The surface this binder covers on its target, a mycobacterial invasion-associated protein, is made mostly of loops. Aromatic side chains and glycines lie across it, with charged residues on the short helices alongside.

Target sequence: MIRRAGSQMGVPYSWGGGSLQGPSKGVDSGANTVGFDCSGLVRYAFAGVGVLIPRFSGDQYNAGRHVPPAEAKRGDLIFYGPGGGQHVTLYLGNGQMLEASGSAGKVTVSPVRKAGMTPFVTRIIEY

The starting design is a 90-residue minibinder: EPAGPRSPAAYRRMMRRLIEADARELGKSLAEVRREYIDSLRRQLAAMGAPPDDRAVLLEAAFREPGEDEPDDSPRARRLFRRYPRRLPG

A model of the two together, with the target as the first chain:
């Protein structure tokens, strides 16, 4: 799952982009860009291990167990904004996260940002 | 993160394309996926604190079916779309 998402490093951010099989054309501002938006990337990653999560980040927030951020583990999903509706990332451990970042314009690894983070991370797969 | 579509019309185009893609990928009917997407946006707007009347306007504008006599979006719908900048997949 994590390696599948990591293989997409450098793929452009595309608003509305991402399919279960890989990057795809988005819509509106992303209509001419093959890539991922934030929730599309993580959904693609989980599809690789046979787990289907919702298309929208706010629903992904509620698609697993809520875990305090201090207890976050590799593979947990980190969310931002009310109800997790603004952004989602994949926690890699050691304070790093993989994300399709609109500000970076691409899939990249970033230090975990605390501003705007939801009270919990979400664990989809128990291990 | 970039804001979603700046207009209700652009948002409707986005939703239609996402619904079609998901229905195809999952082997579900368009109606089933459309209903799931409407419910998802309703939950997101509630989580953002949107009042019920504002949610109703936004949902109607976001998911209105195309038609021969489709009117322009109202000034209220356009203002509400600007006020609630994240209603979408990340």
């Amino acid at each position: 799952m994590i390696r599948r998402a990591g293989s997409q490093m450098g793929v452009p951010y595309s608003w509305g982009g991402g399919s279960l099989q890989g990057p795809s054309k988005g819509v509106d501002s992303g209509a001419n860009t093959v890539g991922f938006d934030c929730s599309g990337l993580v959904r693609y990653a989980f599809a690789g291990v046979g787990v289907l999560i919702p298309r929208f980040s706010g629903d992904q927030y509620n698609a697993g167990r809520h875990v305090p951020p201090a207890e976050a583990k590799r593979g947990d999903l980190i969310f931002y904004g009310p109800g997790g509706g603004q952004h989602v990332t994949l926690y890699l451990g050691n304070g790093q996260m993989l994300e399709a970042s609109g500000s970076a314009g691409k899939v990249t690894v970033s230090p975990v940002r605390k501003a705007g983070m939801t009270p919990f991370v979400t664990r989809i797969i128990e291990y | 993160e970039p804001a979603g579509p700046r207009s209700p019309a652009a948002y409707r185009r986005m939703m239609r394309r996402l619904i079609e893609a998901d229905a195809r990928e999952l082997g579900k009917s368009l109606a089933e996926v459309r209903r799931e997407y409407i419910d998802s946006l309703r939950r997101q707007l509630a989580a953002m604190g949107a009042p019920p009347d504002d949610r109703a306007v936004l949902l109607e504008a976001a998911f209105r079916e195309p038609g021969e006599d489709e009117p322009d979006d109202s000034p209220r719908a356009r203002r509400l779309f600007r006020r609630y900048p994240r209603r979408l997949p990340g």

Its first two helices and both chain ends meet the target. Every structure and outcome here is computed, so each statement about binding is a prediction and not a measurement. Each candidate makes its replacements in the binder and is compared with the working design, the best one so far.

## Candidate 1: Glu1 and Pro5

With threonine in place of Glu1 and tryptophan in place of Pro5, predicted binding neither gains nor loses. In the binder's opening loop, Thr1 gives up hydrogen bonds to the target's His87 and Gly102, but also removes a negative charge near the target's Glu99. Trp5 loses proline's contact with the target's Trp15 and Asp28. New backbone hydrogen bonds from the binder's tail may offset the losses. The starting design stays.

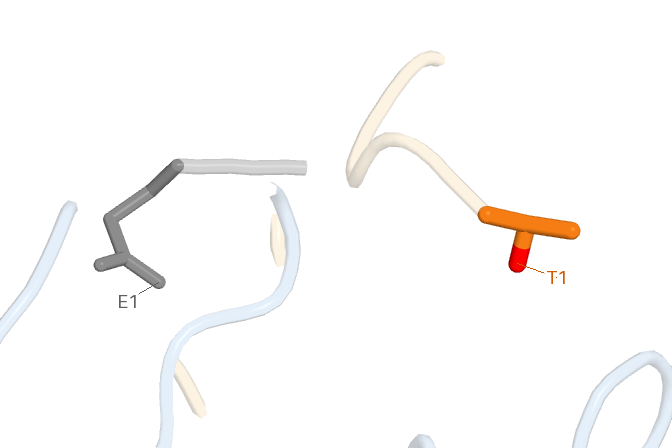
Threonine in place of Glu1, old binder overlaid on the new pose, with old side chains gray, new ones orange and target residues blue, though none is near enough to appear here. These views use one predicted model apiece and draw its polar contacts as dashes; the text counts only contacts that most of the models share.

## Candidate 2: Pro89 and Gly90

Asparagine in place of Pro89 and glutamine in place of Gly90 give what is predicted to be a far better binder. The old tail rested on the target's Phe56 and hydrogen-bonded to its Cys38. Asn89 keeps the Phe56 contact and adds hydrogen bonds to the target's Tyr13, Ser57, Gly85 and Gln86, while Gln90 bonds to Tyr13 and Gln86. Unlike proline, asparagine has a backbone NH to donate, which may help the tail pair with the target's backbone. Both replacements enter the working design.

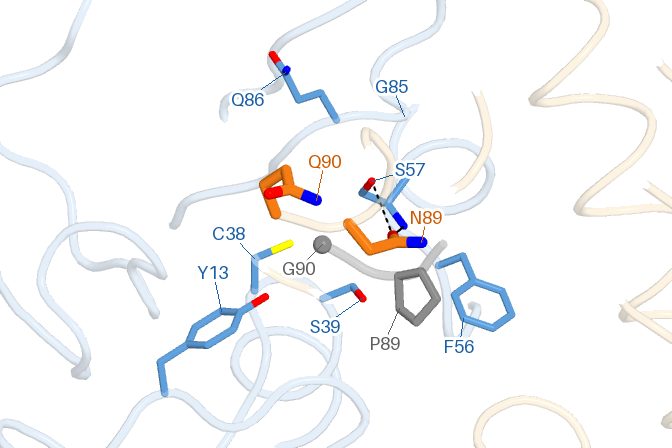
Asparagine and glutamine in place of Pro89 and Gly90, with the target's Tyr13, Phe56, Ser57, Gly85 and Gln86.

## Candidate 3: Ala3

Proline in place of Ala3 may make the binder less potent, according to the model. Either residue only grazes the target's Trp15, so local contacts explain little. At the other end of the binder, Asn89 loses its hold on the target's Tyr13 and Phe56. Alanine stays.

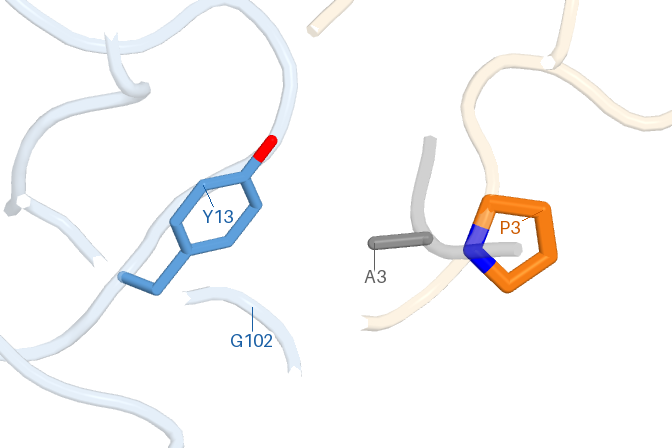
Proline in place of Ala3, near the target's Tyr13 and Gly102.

## Candidate 4: Tyr11 and Arg17

The calculations indicate that glycine in place of Tyr11 and methionine in place of Arg17 strongly disfavor the complex. Both sit in the first helix. Glycine loses tyrosine's contact with the target's Trp15 and may loosen the helix. Met17 still lies against the target's Val27 but cannot make arginine's hydrogen bond to the target's Gly26 backbone. The pair is dropped.

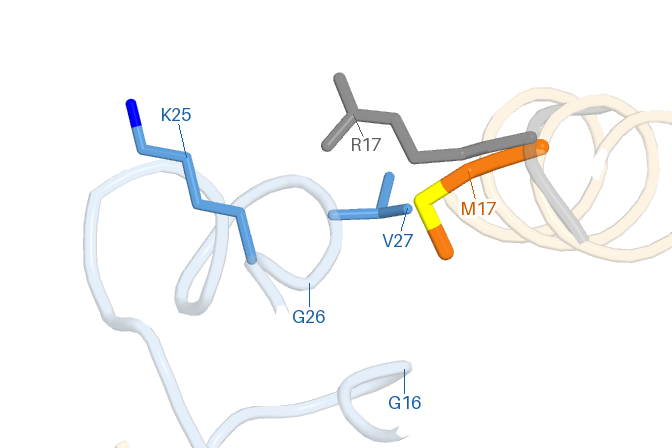
Methionine in place of Arg17, beside the target's Gly26 and Val27.

## Candidate 5: Arg43 and Leu88

In predicted binding, serine in place of Arg43 and methionine in place of Leu88 are a large step backward. The second helix loses its salt bridge to the target's Asp59, the tail loses leucine's contact with the target's Gly85, and the binder shifts position. Either loss could be responsible, and neither replacement is kept.

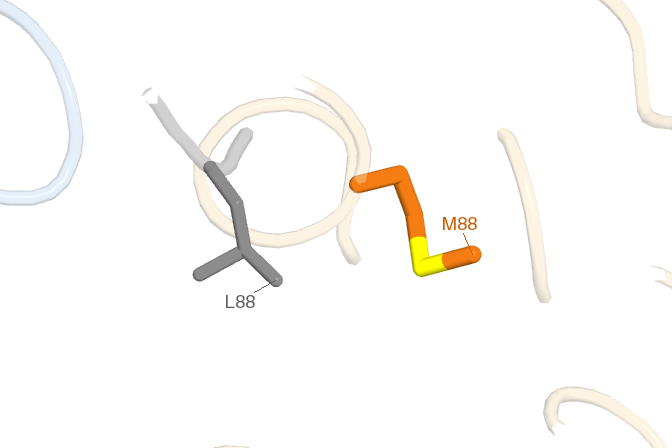
Methionine in place of Leu88, old binder overlaid on the new pose, with no target residue near enough to draw.

## Candidate 6: Asp22

Tyrosine in place of Asp22 yields a much worse binder in the model. From the first helix, aspartate forms a salt bridge with the target's Arg43. Tyrosine instead leans on that arginine and the target's Arg55. The binder's Glu25 picks up a bridge, yet a bulky neutral ring seems a poor fit for this positive patch. Aspartate stays.

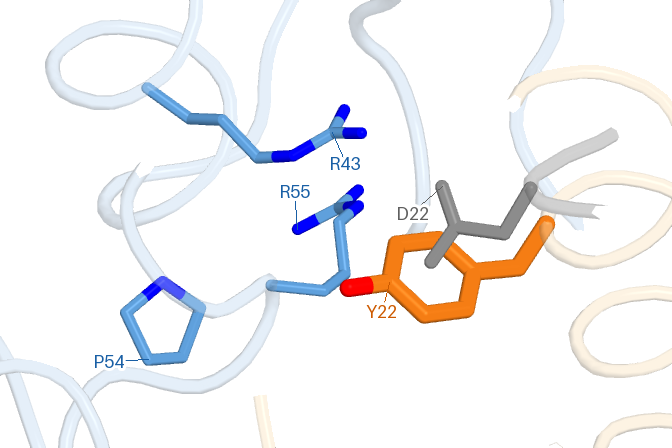
Tyrosine in place of Asp22, with the target's Arg43, Pro54 and Arg55.

## Candidate 7: Tyr37 and Ala47

Histidine in place of Tyr37 and valine in place of Ala47 are expected to make the binder far less potent. In the second helix, Tyr37 lies against the target's Arg55 and Phe56, while Ala47 just brushes the target's Pro82. The candidate has no reliable modelled position, so weaker aromatic packing is only a guess at the cause. Both are discarded.

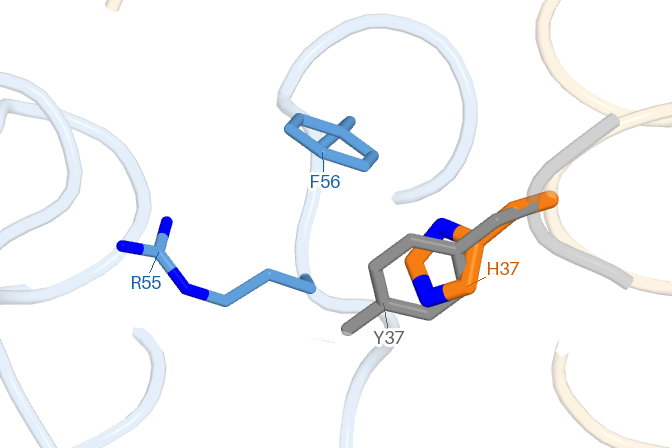
Histidine in place of Tyr37, with the target's Arg55 and Phe56.

## Candidate 8: Pro5 and Arg43

Alanine in place of both Pro5 and Arg43 is computed to work strongly against complex formation. Ala5 still touches the target's Trp15, but Ala43 cannot pair with the target's Asp59, and the binder shifts again. The missing charge is the likelier cause, though it is not tested alone. The working design is unchanged.

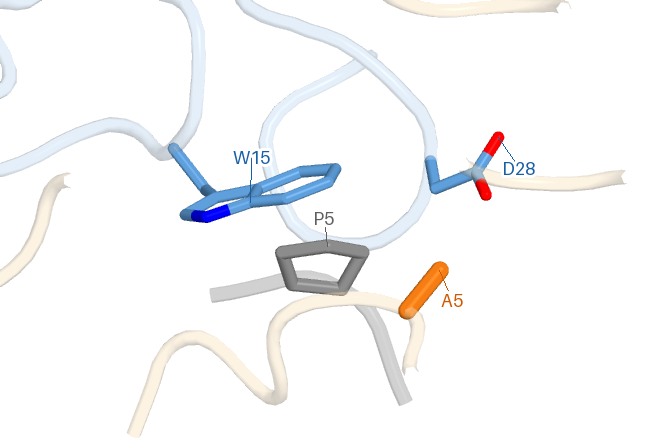
Alanine in place of Pro5, beside the target's Trp15 and Asp28.

## Candidate 9: Tyr11 and Arg43

For modelled binding, glutamate in place of Tyr11 and lysine in place of Arg43 are a major setback. Glu11 loses the contact with the target's Trp15. Lys43 keeps the positive charge yet makes no lasting bridge to the target's Asp59, suggesting that arginine's reach and forked tip matter. Neither carries forward.

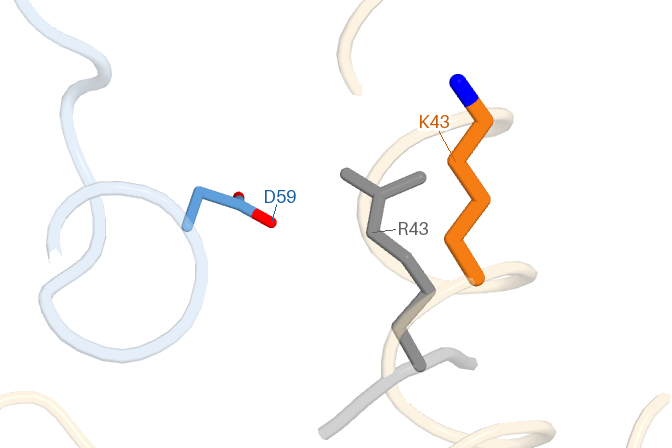
Lysine in place of Arg43, with the target's Asp59.

## Candidate 10: Asn89

Phenylalanine in place of Asn89 makes for a far worse predicted binder. The ring settles against the target's Trp15 and Phe56, but hydrogen bonds to the target's Ser57 and Gln86 disappear. Despite its aromatic neighbors, this tail position appears to suit a small polar side chain. Asparagine stays.

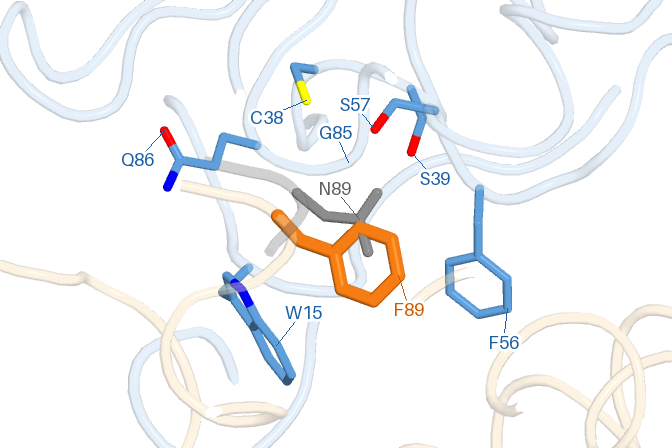
Phenylalanine in place of Asn89, among the target's Trp15, Phe56, Ser57 and Gln86.

## Candidate 11: Asp22 and Gly67

Glutamate in place of Asp22 and alanine in place of Gly67 may render the binder more potent, by the model's estimate. The longer acid keeps the salt bridge to the target's Arg43, and the binder's Glu25 joins in. Position 67, in a loop, stays clear of the target. Richer charge pairing is a plausible explanation, but the credit cannot be divided. Both join the working design.

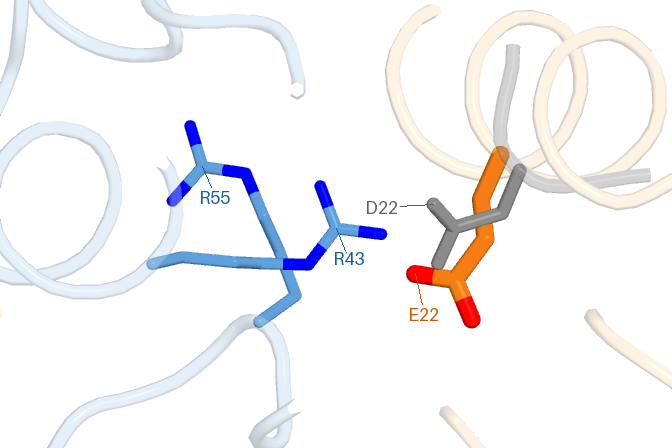
Glutamate in place of Asp22, with the target's Arg43 and Arg55.

## Candidate 12: Met14 and Arg87

The calculations show phenylalanine in place of Met14 and threonine in place of Arg87 heavily disfavoring the complex. Phe14 extends methionine's contacts with the target's Trp15 and Val27 to its Gly16 and Phe56. However, the binder's Arg17, Leu18 and Glu25 lose packing, as if the ring props the first helix away. Position 87 only skims the target either way. The pair is set aside.

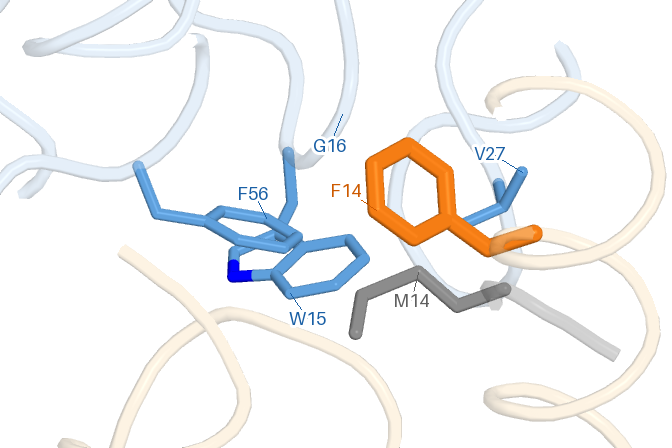
Phenylalanine in place of Met14, with the target's Trp15, Gly16, Val27 and Phe56.

## Candidate 13: Gln44 and Met48

Asparagine in place of Gln44 and isoleucine in place of Met48 are a step down in predicted binding. On the second helix, Ile48 sits more firmly against the target's Pro82, but the shorter Asn44 no longer reaches the target's Gly58. The binder's Asn89 also loses hydrogen bonds, which may add to the cost. Neither is adopted.

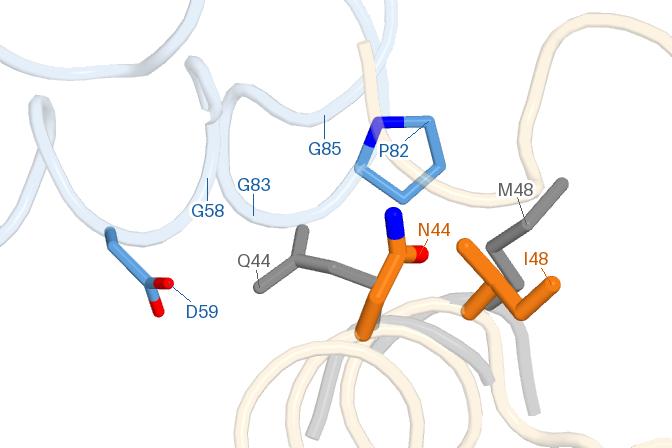
Asparagine and isoleucine in place of Gln44 and Met48, with the target's Gly58, Pro82 and Gly85.

## Candidate 14: Pro5 and Asn89

Leucine in place of Pro5 and histidine in place of Asn89 produce what is computed to be a worse binder. Leu5 comes away from the target's Trp15. His89 touches the target's Phe56 but makes none of asparagine's hydrogen bonds, again hinting that a ring fits poorly here. The working design stands.

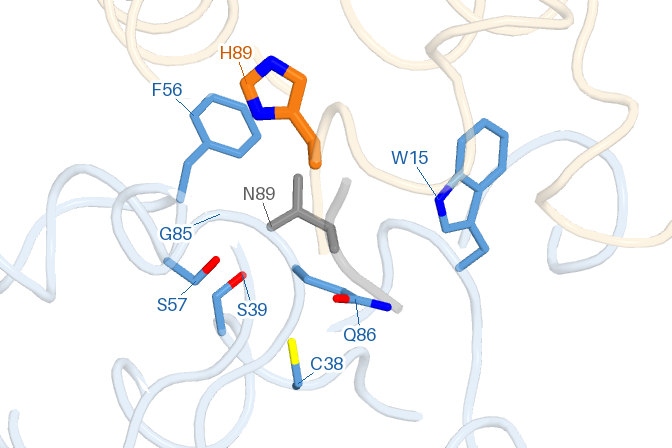
Histidine in place of Asn89, among the target's Trp15, Phe56, Ser57 and Gln86.

## Candidate 15: Arg43 and Gln44

Isoleucine in place of Arg43 and asparagine in place of Gln44 are predicted to leave the binder much less potent. The original residues hold the target's Asp59 and Gly58. No trustworthy arrangement emerges for the candidate, so there are no new contacts to read, but isoleucine cannot form the salt bridge. Both are dropped.

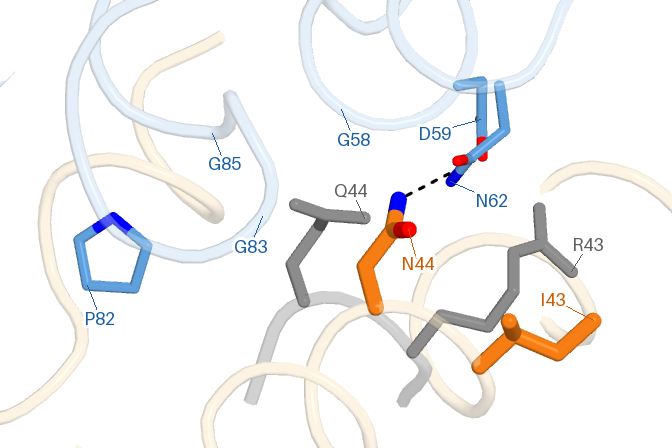
Isoleucine and asparagine in place of Arg43 and Gln44, with the target's Gly58 and Asp59.

## Candidate 16: Leu18 and Arg87

By calculation, aspartate in place of Leu18 and glutamate in place of Arg87 weigh heavily against the complex. Leu18 sits on the target's Gly16 and Phe56, whereas Arg87 hardly meets the target. The model cannot place this candidate with confidence. Putting a charge on a nonpolar patch is a plausible cause, and the pair is not kept.

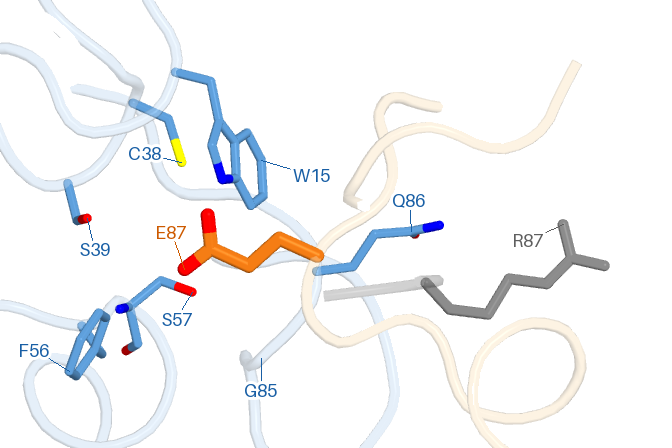
Glutamate in place of Arg87, overlaid on the earlier design's pose, with the target's Trp15, Phe56, Gly85 and Gln86.

## Candidate 17: Ser40

In terms of predicted binding, alanine in place of Ser40 is a large loss. Removing this hydroxyl from the second helix trades a hydrogen bond to the target's Asp59 for contact with its Phe56, and the binder's Gln44 and Leu88 lose their packing too. The hydrogen bond probably helps position the helix. Serine stays.

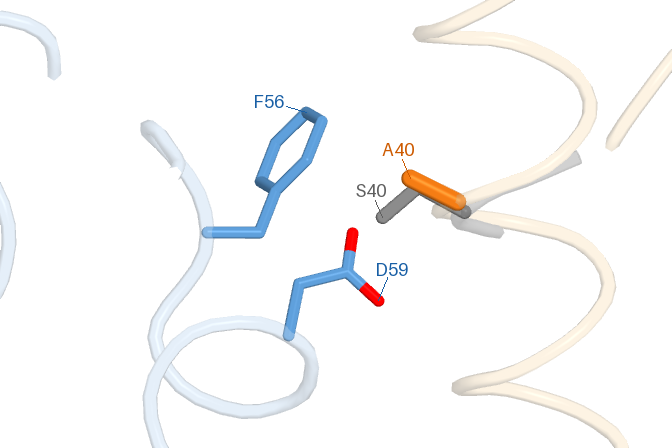
Alanine in place of Ser40, with the target's Phe56 and Asp59.

## Candidate 18: Met14

Alanine in place of Met14 gives a better predicted binder. It gives up the target's Trp15 but keeps Val27, which the binder's Leu18 now also reaches, and the binder's Pro5 regains the target's Asp28. A smaller side chain may let the first helix settle, although the binder loses Glu22's salt bridge and Asn89's bonds to the target's Tyr13 and Ser57. The replacement is kept.

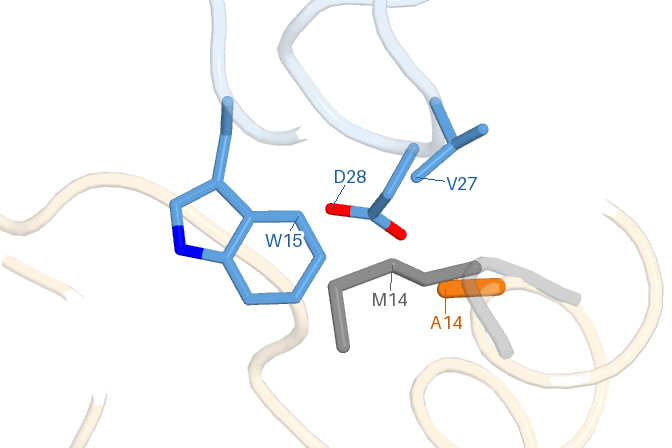
Alanine in place of Met14, with the target's Trp15, Val27 and Asp28.

## What the target wants

Candidate 18 is the best design overall, carrying Ala14, Glu22, Ala67, Asn89 and Gln90. It is predicted to bind far better than the starting design, with a confidently modelled interface.

Final sequence: EPAGPRSPAAYRRAMRRLIEAEARELGKSLAEVRREYIDSLRRQLAAMGAPPDDRAVLLEAAFREPAEDEPDDSPRARRLFRRYPRRLNQ

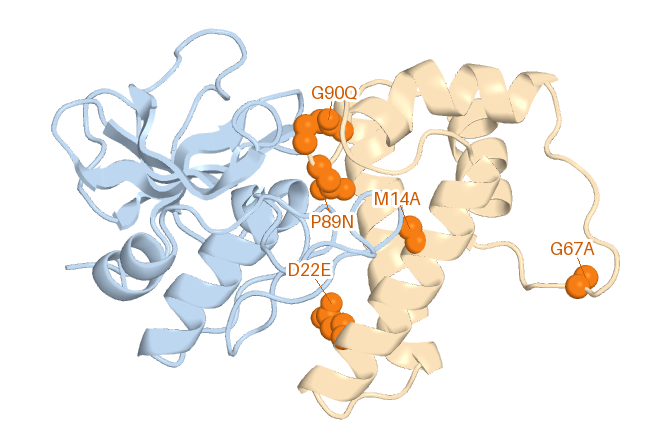
The final complex, target pale blue and binder pale orange, with side chains that differ from the start as orange spheres.

On the binder's first helix, the predictions favor a small residue at 14 and nonpolar Leu18 over the target's Val27, Gly16 and Phe56. They also favor acids at 22 and 25 near the target's Arg43, with Glu25 making the final salt bridge.

On the second helix, they favor a hydroxyl at 40 and arginine at 43, both engaging the target's Asp59, with Tyr37 on the target's Phe56 and Gln44 on its Gly58. Only Ser40 among these is tested alone. In the tail, they favor polar Asn89 and Gln90, whose backbones hydrogen-bond to the target's Tyr13, Trp15, Gly85 and Gln86.

The predictions argue against rings at binder positions 22 and 89 and against proline at 3. Less certainly, since these came in paired replacements, they discourage bulk at 14, charge at 18, and giving up Tyr11 or Arg43.